# Tuning a minibinder against cytokinin riboside 5'-monophosphate phosphoribohydrolase

An arginine on a target loop was the most distinctive residue of this site: in the starting model, it met the end of a binder helix through a salt bridge, a hydrogen bond and side-chain packing. The target was cytokinin riboside 5'-monophosphate phosphoribohydrolase from Actinomycetes, and the binder was a 65-residue miniprotein. All structures and outcomes here were computed by prediction, and none came from an assay.

Target sequence: MALSVCVFCSSSDMVADRYLKLAEEVGTAIAARGWTLISGGEHVSMMGAVAAAARASGAQTVGIVSDSLLHRADRDSDRLVVAQSLGARKRRMTEAADALLALPGGIGTCDEIFTAWTEHMVGAHAKPIVLLDPDDHFGGLLDWLAGVRARGFLKERSLAAVRRVRTVAEALDACAGRLPAVASR

Starting binder: PKIPEKYGDNWPSLEFSREEDDDEEKVKEIARETAKEYGLSEEDYQKLREIYLMILEELIKEENQ

The predicted pose of the binder on its target:
């Protein structure tokens, strides 16, 4: 059985082309592993690009779209799940996946990251949570979180629940549990 | 139609498959089977059915544009 990876990424039409290229590379690499792609089900921007690239390379794609955004739905999805709330969409994305992979993104991507992180912290799941960060998009956020830990609002083991990587290959290895554990960060 | 509050994010999602034809009769069947599986009241079943048919209607409209 192939792994299912949920990709959190932007659906903003304003993102630079390099992010679309990164999304395409991720989709192609997921397909090369024989894995299934799970996404928020929109056909635009990075979200559309990762799914289209995955399908073009033979991967099964599952789109989980909110009913409020049906006009943006990726109708080429092999499976299209229509959730009746943003909360249900987010829950269904995490439930469907063996691993969670975030690409550079905005508030919606961060919301998905923090929800999965919090659920991991309380033991609701043990799935890998991976940030693909080739150009330090998440650097400021991670620096701020280190401060959150230093001020006593976050334990080091909680901070370690999320793995930051710089390359697509490392991201997929981390999703599969094949990347060596990193000593305390 | 409004999702009954007690379900929140657990309201059953409607799933489409690219390899299957989706039409009104199929969606009605899915709604009834889903309602049985979840033990929905007759009132909640009617809401589920209506919501599912509205979703199908919207997807058909988007497809024809």
């Amino acid at each position: 059985m192939a792994l299912s990876v949920c990709v959190f990424c932007s659906s903003s039409d304003m993102v630079a082309d390099r992010y679309l290229k990164l999304a395409e590379e991720v989709g192609t690499a997921i397909a090369a592993r024989g894995w299934t792609l799970i996404s928020g089900g929109e056909h635009v921007s990075m979200m559309g690009a990762v799914a289209a690239a995955a399908r073009a390379s033979g991967a099964q794609t599952v789109g989980i779209v909110s009913d409020s955004l049906l006009h943006r739905a990726d109708r080429d999805s092999d499976r299209l799940v229509v959730a009746q709330s943003l909360g249900a969409r987010k829950r269904r994305m995490t439930e469907a996946a063996d691993a969670l992979l975030a690409l550079p993104g905005g508030i919606g991507t961060c919301d998905e990251i923090f929800t999965a992180w919090t659920e991991h912290m309380v033991g609701a799941h043990a799935k890998p949570i991976v940030l693909l960060d080739p150009d330090d998009h998440f650097g400021g956020l991670l620096d701020w979180l280190a401060g959150v830990r230093a001020r006593g609002f976050l334990k080091e083991r909680s901070l370690a629940a999320v793995r930051r990587v710089r390359t697509v290959a490392e991201a997929l290895d981390a999703c599969a549990g094949r990347l060596p554990a990193v000593a305390s960060r | 139609p409004k999702i009954p509050e007690k379900y929140g994010d657990n309201w059953p999602s409607l799933e489409f498959s690219r390899e299957e034809d989706d039409d009104e009769e199929k969606v009605k069947e899915i709604a009834r089977e889903t309602a049985k599986e979840y033990g929905l009241s007759e009132e909640d079943y009617q809401k589920l059915r209506e919501i599912y048919l509205m979703i199908l209607e919207e997807l058909i409209k988007e497809e024809n544009q």

Each mutant was compared with the parent sequence, meaning the best design at that point.

## 1. Lysine in place of Arg18, threonine in place of Ile55

This mutant was predicted to bind far more weakly and was set aside. In the parent, loop residue Arg18 formed a salt bridge with target Asp78, while Ile55, on the second helix, packed against target Leu70, Val82 and Gln84. The mutant could not be placed reliably. Small, polar threonine probably suited that largely hydrophobic patch poorly, though lysine may have contributed.

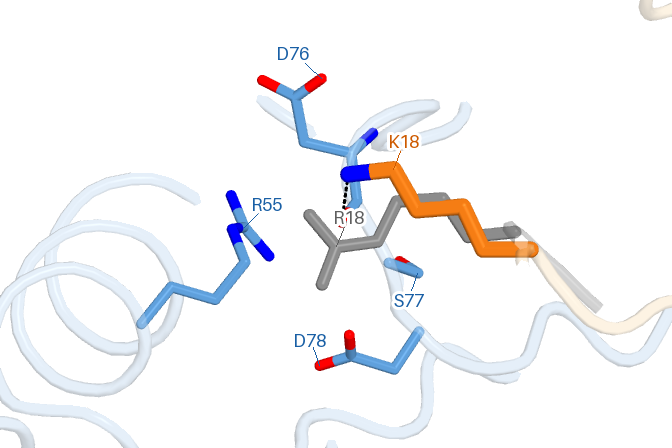
Lysine (orange) in place of Arg18 (gray), with target Arg55, Asp76, Ser77 and Asp78 in blue. These views use one predicted model apiece and draw its polar contacts as dashes; the text counts only contacts that most of the models share.

## 2. Proline in place of Glu58, lysine in place of Glu62, leucine in place of Glu63

Predicted binding was much weaker, so the parent stayed. These three helical glutamates had contacted target Leu70, His71 and Arg75, respectively, the last through a salt bridge. No dependable complex emerged for the mutant. Proline tends to disrupt helices and leucine cannot form a salt bridge, but the individual effects were not separated.

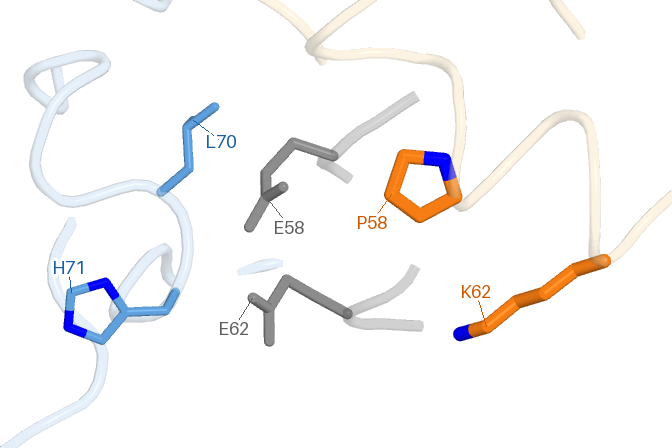
Proline in place of Glu58 and lysine in place of Glu62, overlaid on the parent's pose beside target Leu70 and His71.

## 3. Asparagine in place of Asp9, tyrosine in place of Leu14

The pair was predicted to bind more weakly and was dropped. The binder's loop residue Asp9 had hydrogen-bonded to target Ser85 and the backbone of Ala88, while its Leu14 paired backbone to backbone with target Val82. The mutant's placement was uncertain. Aspartate often suits the exposed amides at the start of a helix, so neutral asparagine may have been a poorer partner, although tyrosine could also have been responsible.

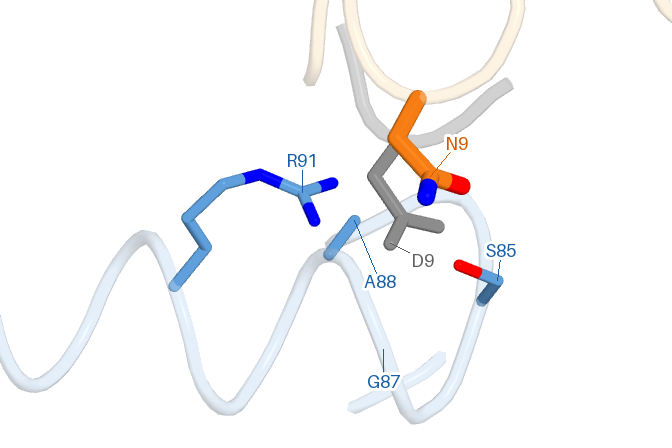
Asparagine in place of Asp9, with target Ser85, Gly87, Ala88 and Arg91.

## 4. Methionine in place of Asp21

This substitution was predicted to bind far more tightly and entered the parent sequence. The loop aspartate had made no lasting target contact, whereas methionine lay against target Arg75 and Leu80. Its flexible, nonpolar chain plausibly covered both the leucine and the arginine's hydrocarbon stem. Binder Glu15 also gained a salt bridge to target Arg92, while some packing was lost elsewhere.

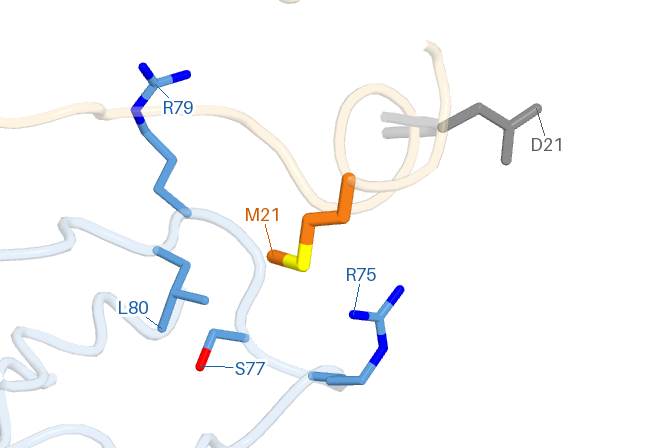
Methionine in place of Asp21, with the old binder overlaid on the new pose near target Arg75, Ser77, Arg79 and Leu80.

## 5. Lysine in place of Glu63

Much weaker binding was predicted, and the mutant was not kept. Near the end of the second helix, glutamate had packed against target Arg75 and formed a salt bridge with it; lysine only grazed it. Losing that charge pair was a possible cause in this parent, but contacts also shifted elsewhere, including lost packing between binder Phe16 and target Leu80.

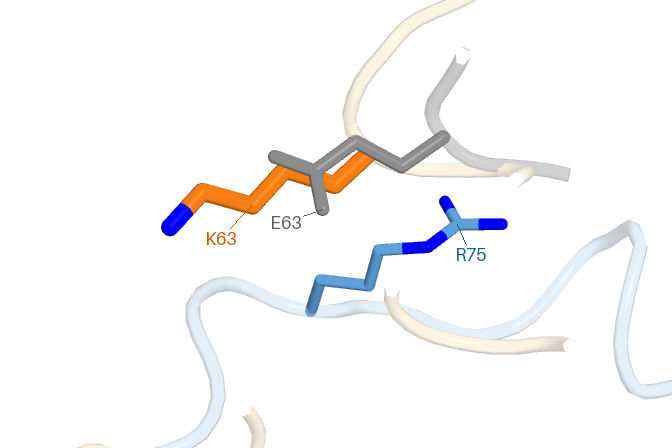
Lysine in place of Glu63, with target Arg75.

## 6. Asparagine in place of Ser13, aspartate in place of Met21

This mutant was predicted to bind far more weakly, leaving the parent unchanged. Loop residue Ser13 had hydrogen-bonded to target Gln84 and Arg92, and Met21 had covered target Arg75 and Leu80. The mutant had no trustworthy pose. Undoing the methionine substitution probably explained much of the loss, and asparagine's own effect remained unknown.

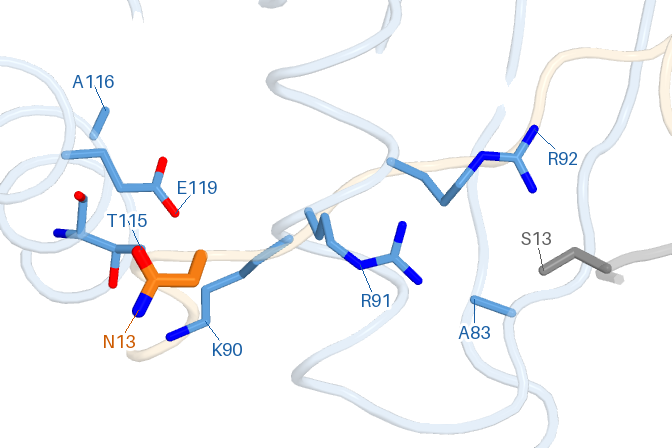
Asparagine in place of Ser13, overlaid on the parent's pose with target residues including Ala83, Arg91 and Arg92.

## 7. Glutamate in place of Ser17

Predicted binding was essentially unchanged, and serine stayed. On the binder's strand, serine had only brushed target Asp78 and Arg79, while glutamate formed a salt bridge with that arginine. Surface charge pairs often barely repay the cost of shedding water, which may be why this one brought no clear gain.

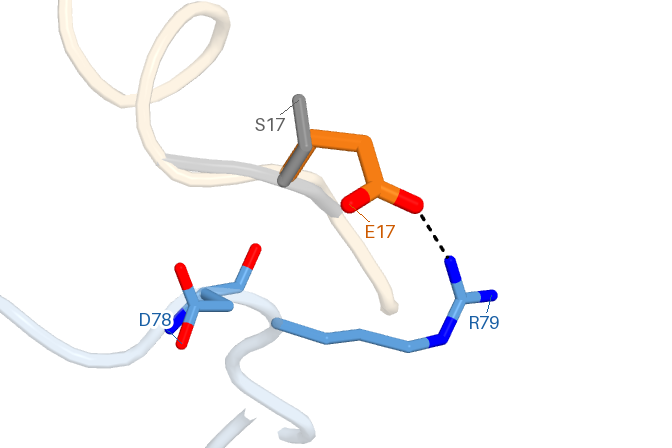
Glutamate in place of Ser17, with target Asp78 and Arg79.

## 8. Serine in place of Trp11

The prediction was for much weaker binding, so tryptophan was retained. This loop residue had rested against target Gln84, and without it the binder could not be positioned with confidence. The large ring may have supported the loop's shape as well as supplying a contact surface that serine could not.

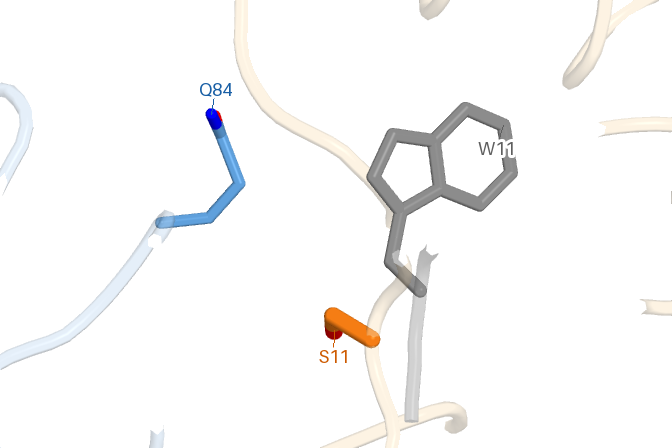
Serine in place of Trp11, with target Gln84.

## 9. Tryptophan in place of Ile51

The mutant was predicted to bind more tightly and became the parent sequence. Isoleucine, on the second helix, had no persistent target contact. Tryptophan hydrogen-bonded to target Asp67 and packed against it, Ala83 and Gln84. The indole apparently spanned a gap, offering both a broad face and an NH donor. The backbone of binder Gly8 also gained a hydrogen bond to target Gln84.

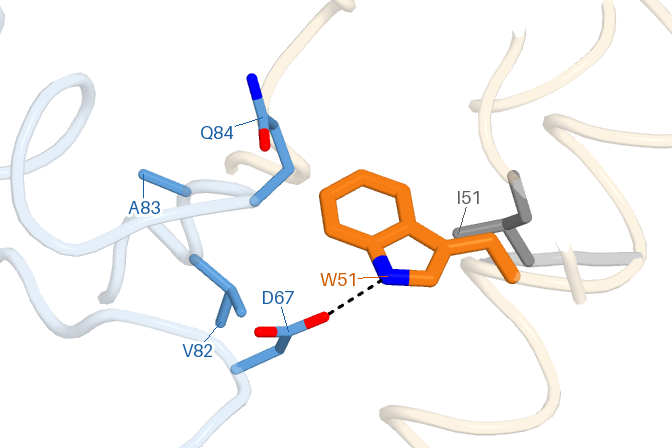
Tryptophan in place of Ile51, with target Asp67, Val82, Ala83 and Gln84.

## 10. Aspartate in place of Ile60

Binding was predicted to be about the same, and the substitution was not carried forward. Both side chains at this helical position scarcely reached target Arg75, so the added negative charge seemed poorly placed to pair with it. New contacts elsewhere, including a salt bridge from binder Asp22 to that arginine, gave no net benefit.

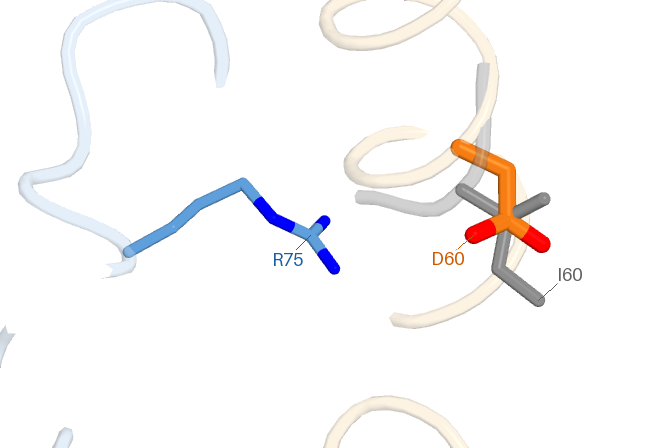
Aspartate in place of Ile60, with target Arg75.

## 11. Glutamate in place of Arg18

This charge reversal was predicted to bind more weakly and was discarded. Arginine had formed a salt bridge with target Asp78 and a hydrogen bond to the backbone of target Asp76. Glutamate kept the backbone pairing with Asp78 but brought negative charge close to both aspartates. Exchanging attraction for repulsion was the likely cost.

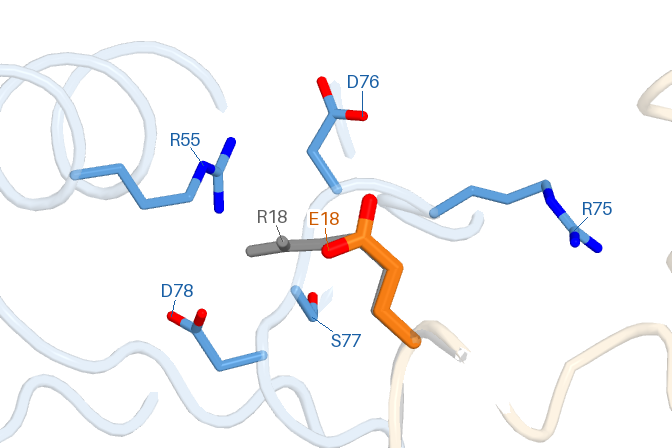
Glutamate in place of Arg18, with target Arg55, Arg75, Asp76, Ser77 and Asp78.

## 12. Leucine in place of Phe16, lysine in place of Glu63

Tighter binding was predicted, and both substitutions joined the parent sequence. On the strand, leucine preserved the backbone hydrogen bond to target Leu80 but lost phenylalanine's packing there. Lysine lay against target Arg75, replacing a salt bridge with neighboring like charges.

These contacts did not explain the gain. Lysine alone had fared badly in mutant 5, but here both Leu16 and Trp51 were present in the binder, so its effect may have depended on context or been outweighed.

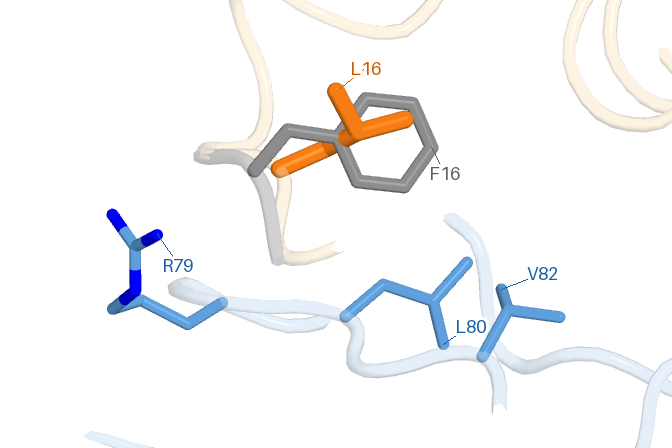
Leucine in place of Phe16, with target Arg79, Leu80 and Val82.

## 13. Glutamine in place of Leu14, alanine in place of Lys63

Together these were predicted to bind far more weakly, and neither was kept. Glutamine maintained the backbone bond to target Val82, and alanine still touched target Arg75 without the like charge. Binder Asp9 even gained a salt bridge to target Arg91. The contacts thus left the loss unexplained; one possibility was that Leu14 helped hold the binder's strand against its own core.

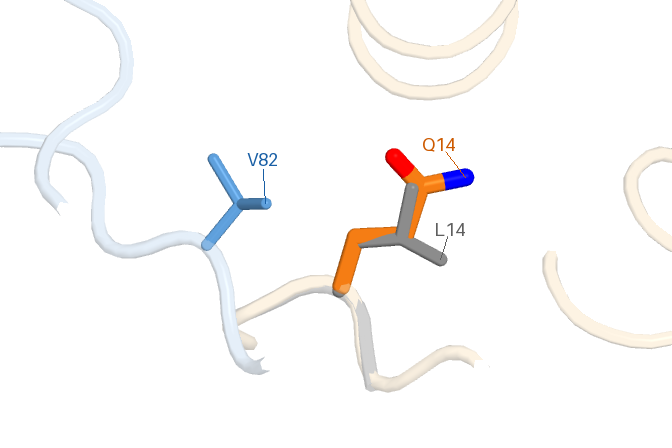
Glutamine in place of Leu14, with target Val82.

## 14. Lysine in place of Asn10

Predicted binding hardly moved, so the parent stood. Asparagine had made glancing contact with target Arg91, and lysine did likewise with target Gln84. This loop position appeared too peripheral for the substitution to matter.

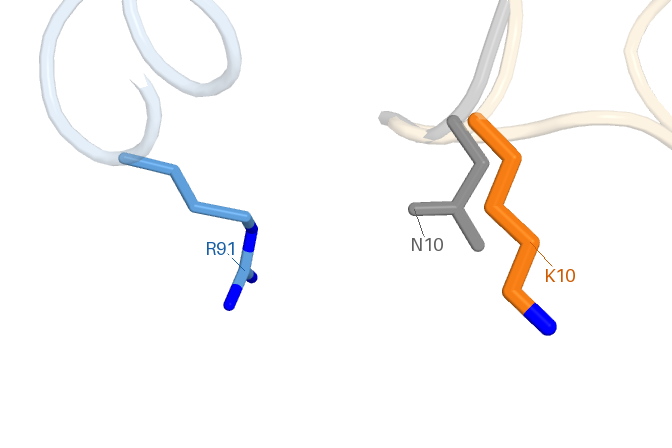
Lysine in place of Asn10, with target Arg91.

## 15. Isoleucine in place of Lys47, tyrosine in place of Trp51, leucine in place of Glu62

This mutant of the second helix was predicted to bind about as tightly as the parent and was not adopted. Neither residue at binder position 47 engaged the target consistently. Tyrosine kept the hydrogen bond and packing with target Asp67 but lost Ala83 and Gln84. Leucine retained glutamate's contact with target His71 and added Ala73 and Arg75. Gains and losses may have cancelled.

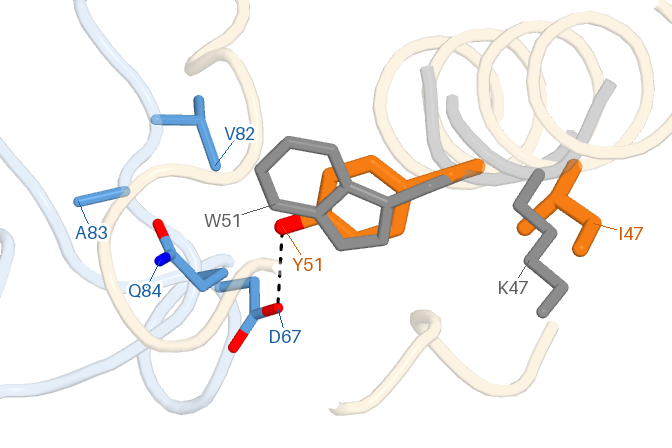
Tyrosine in place of Trp51 and isoleucine in place of Lys47, with target Asp67, Val82, Ala83 and Gln84.

## 16. Phenylalanine in place of Trp51

Far weaker binding was predicted, and tryptophan stayed. Phenylalanine still packed against target Asp67 and Gln84, but lost the hydrogen bond to the aspartate and the contact with target Ala83. Tyrosine had also lost that alanine while keeping the hydrogen bond, which suggested that the donor mattered, although its accompanying substitutions blurred the comparison.

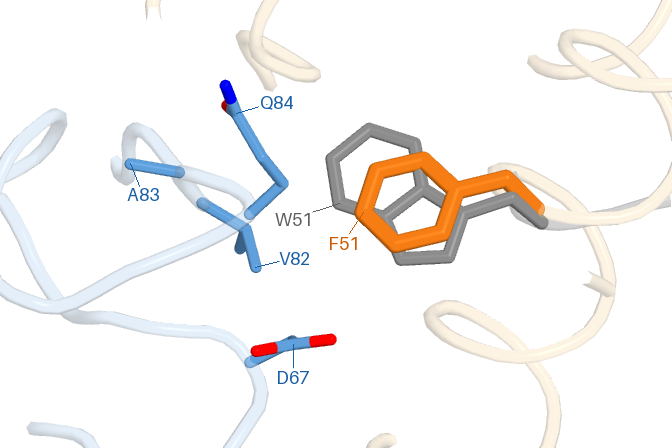
Phenylalanine in place of Trp51, with target Asp67, Val82, Ala83 and Gln84.

## 17. Tyrosine in place of Ser13, isoleucine in place of Lys47, leucine in place of Glu62

This combination was predicted to bind more tightly and became the parent sequence. In the loop before the strand, tyrosine hydrogen-bonded to target Arg92, as serine had, and added packing against both that arginine and target Val81. Leucine contacted target Arg75 as well as His71, while binder position 47 still had no regular partner. The added nonpolar contact plausibly helped, but no substitution was tested alone.

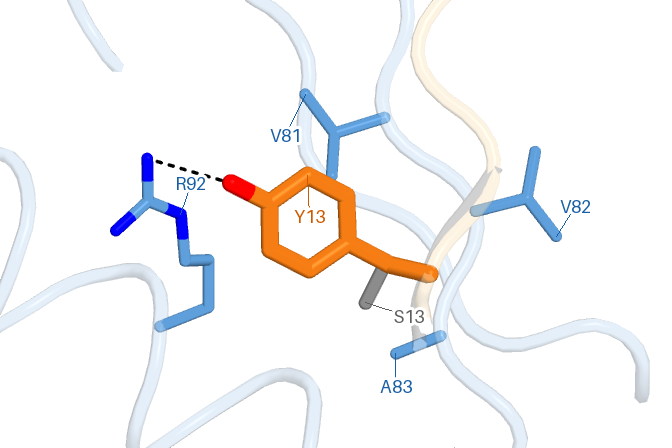
Tyrosine in place of Ser13, with target Val81, Val82, Ala83 and Arg92.

## What this target wanted from a binder

Mutant 17 was the best design overall and was predicted to bind far more tightly than the start. Its accumulated substitutions were Tyr13, Leu16, Met21, Ile47, Trp51, Leu62 and Lys63.

Final binder: PKIPEKYGDNWPYLELSREEMDDEEKVKEIARETAKEYGLSEEDYQILREWYLMILEELIKLKNQ

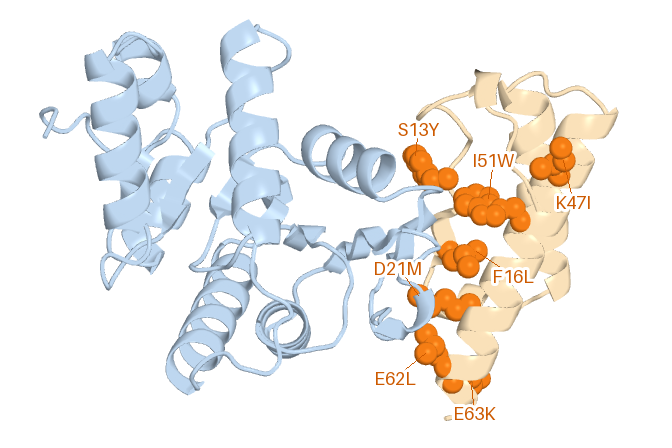
The final complex, with the target pale blue, the binder pale orange and side chains that differ from the start as orange spheres.

The predictions favored a binder strand pairing through its backbone at positions 14 and 16 with target Val82 and Leu80. Around it, the clearest preferences were a flexible nonpolar residue at 21 for target Arg75 and Leu80, an aromatic hydrogen-bond donor at 51 for target Asp67, tryptophan at 11 for target Gln84, and arginine at 18 for the target's acidic loop. Combined substitutions gave more tentative support to binder Asp9, Tyr13, Leu14, Ile55 and Leu62, while position 63 followed no simple charge rule.

The predictions disfavored aspartate at 21, glutamate at 18, serine at 11 and a ring without a donor at 51, and probably proline within the contact helix. Extra charges at the peripheral binder positions 10, 17 and 60 offered no clear predicted benefit.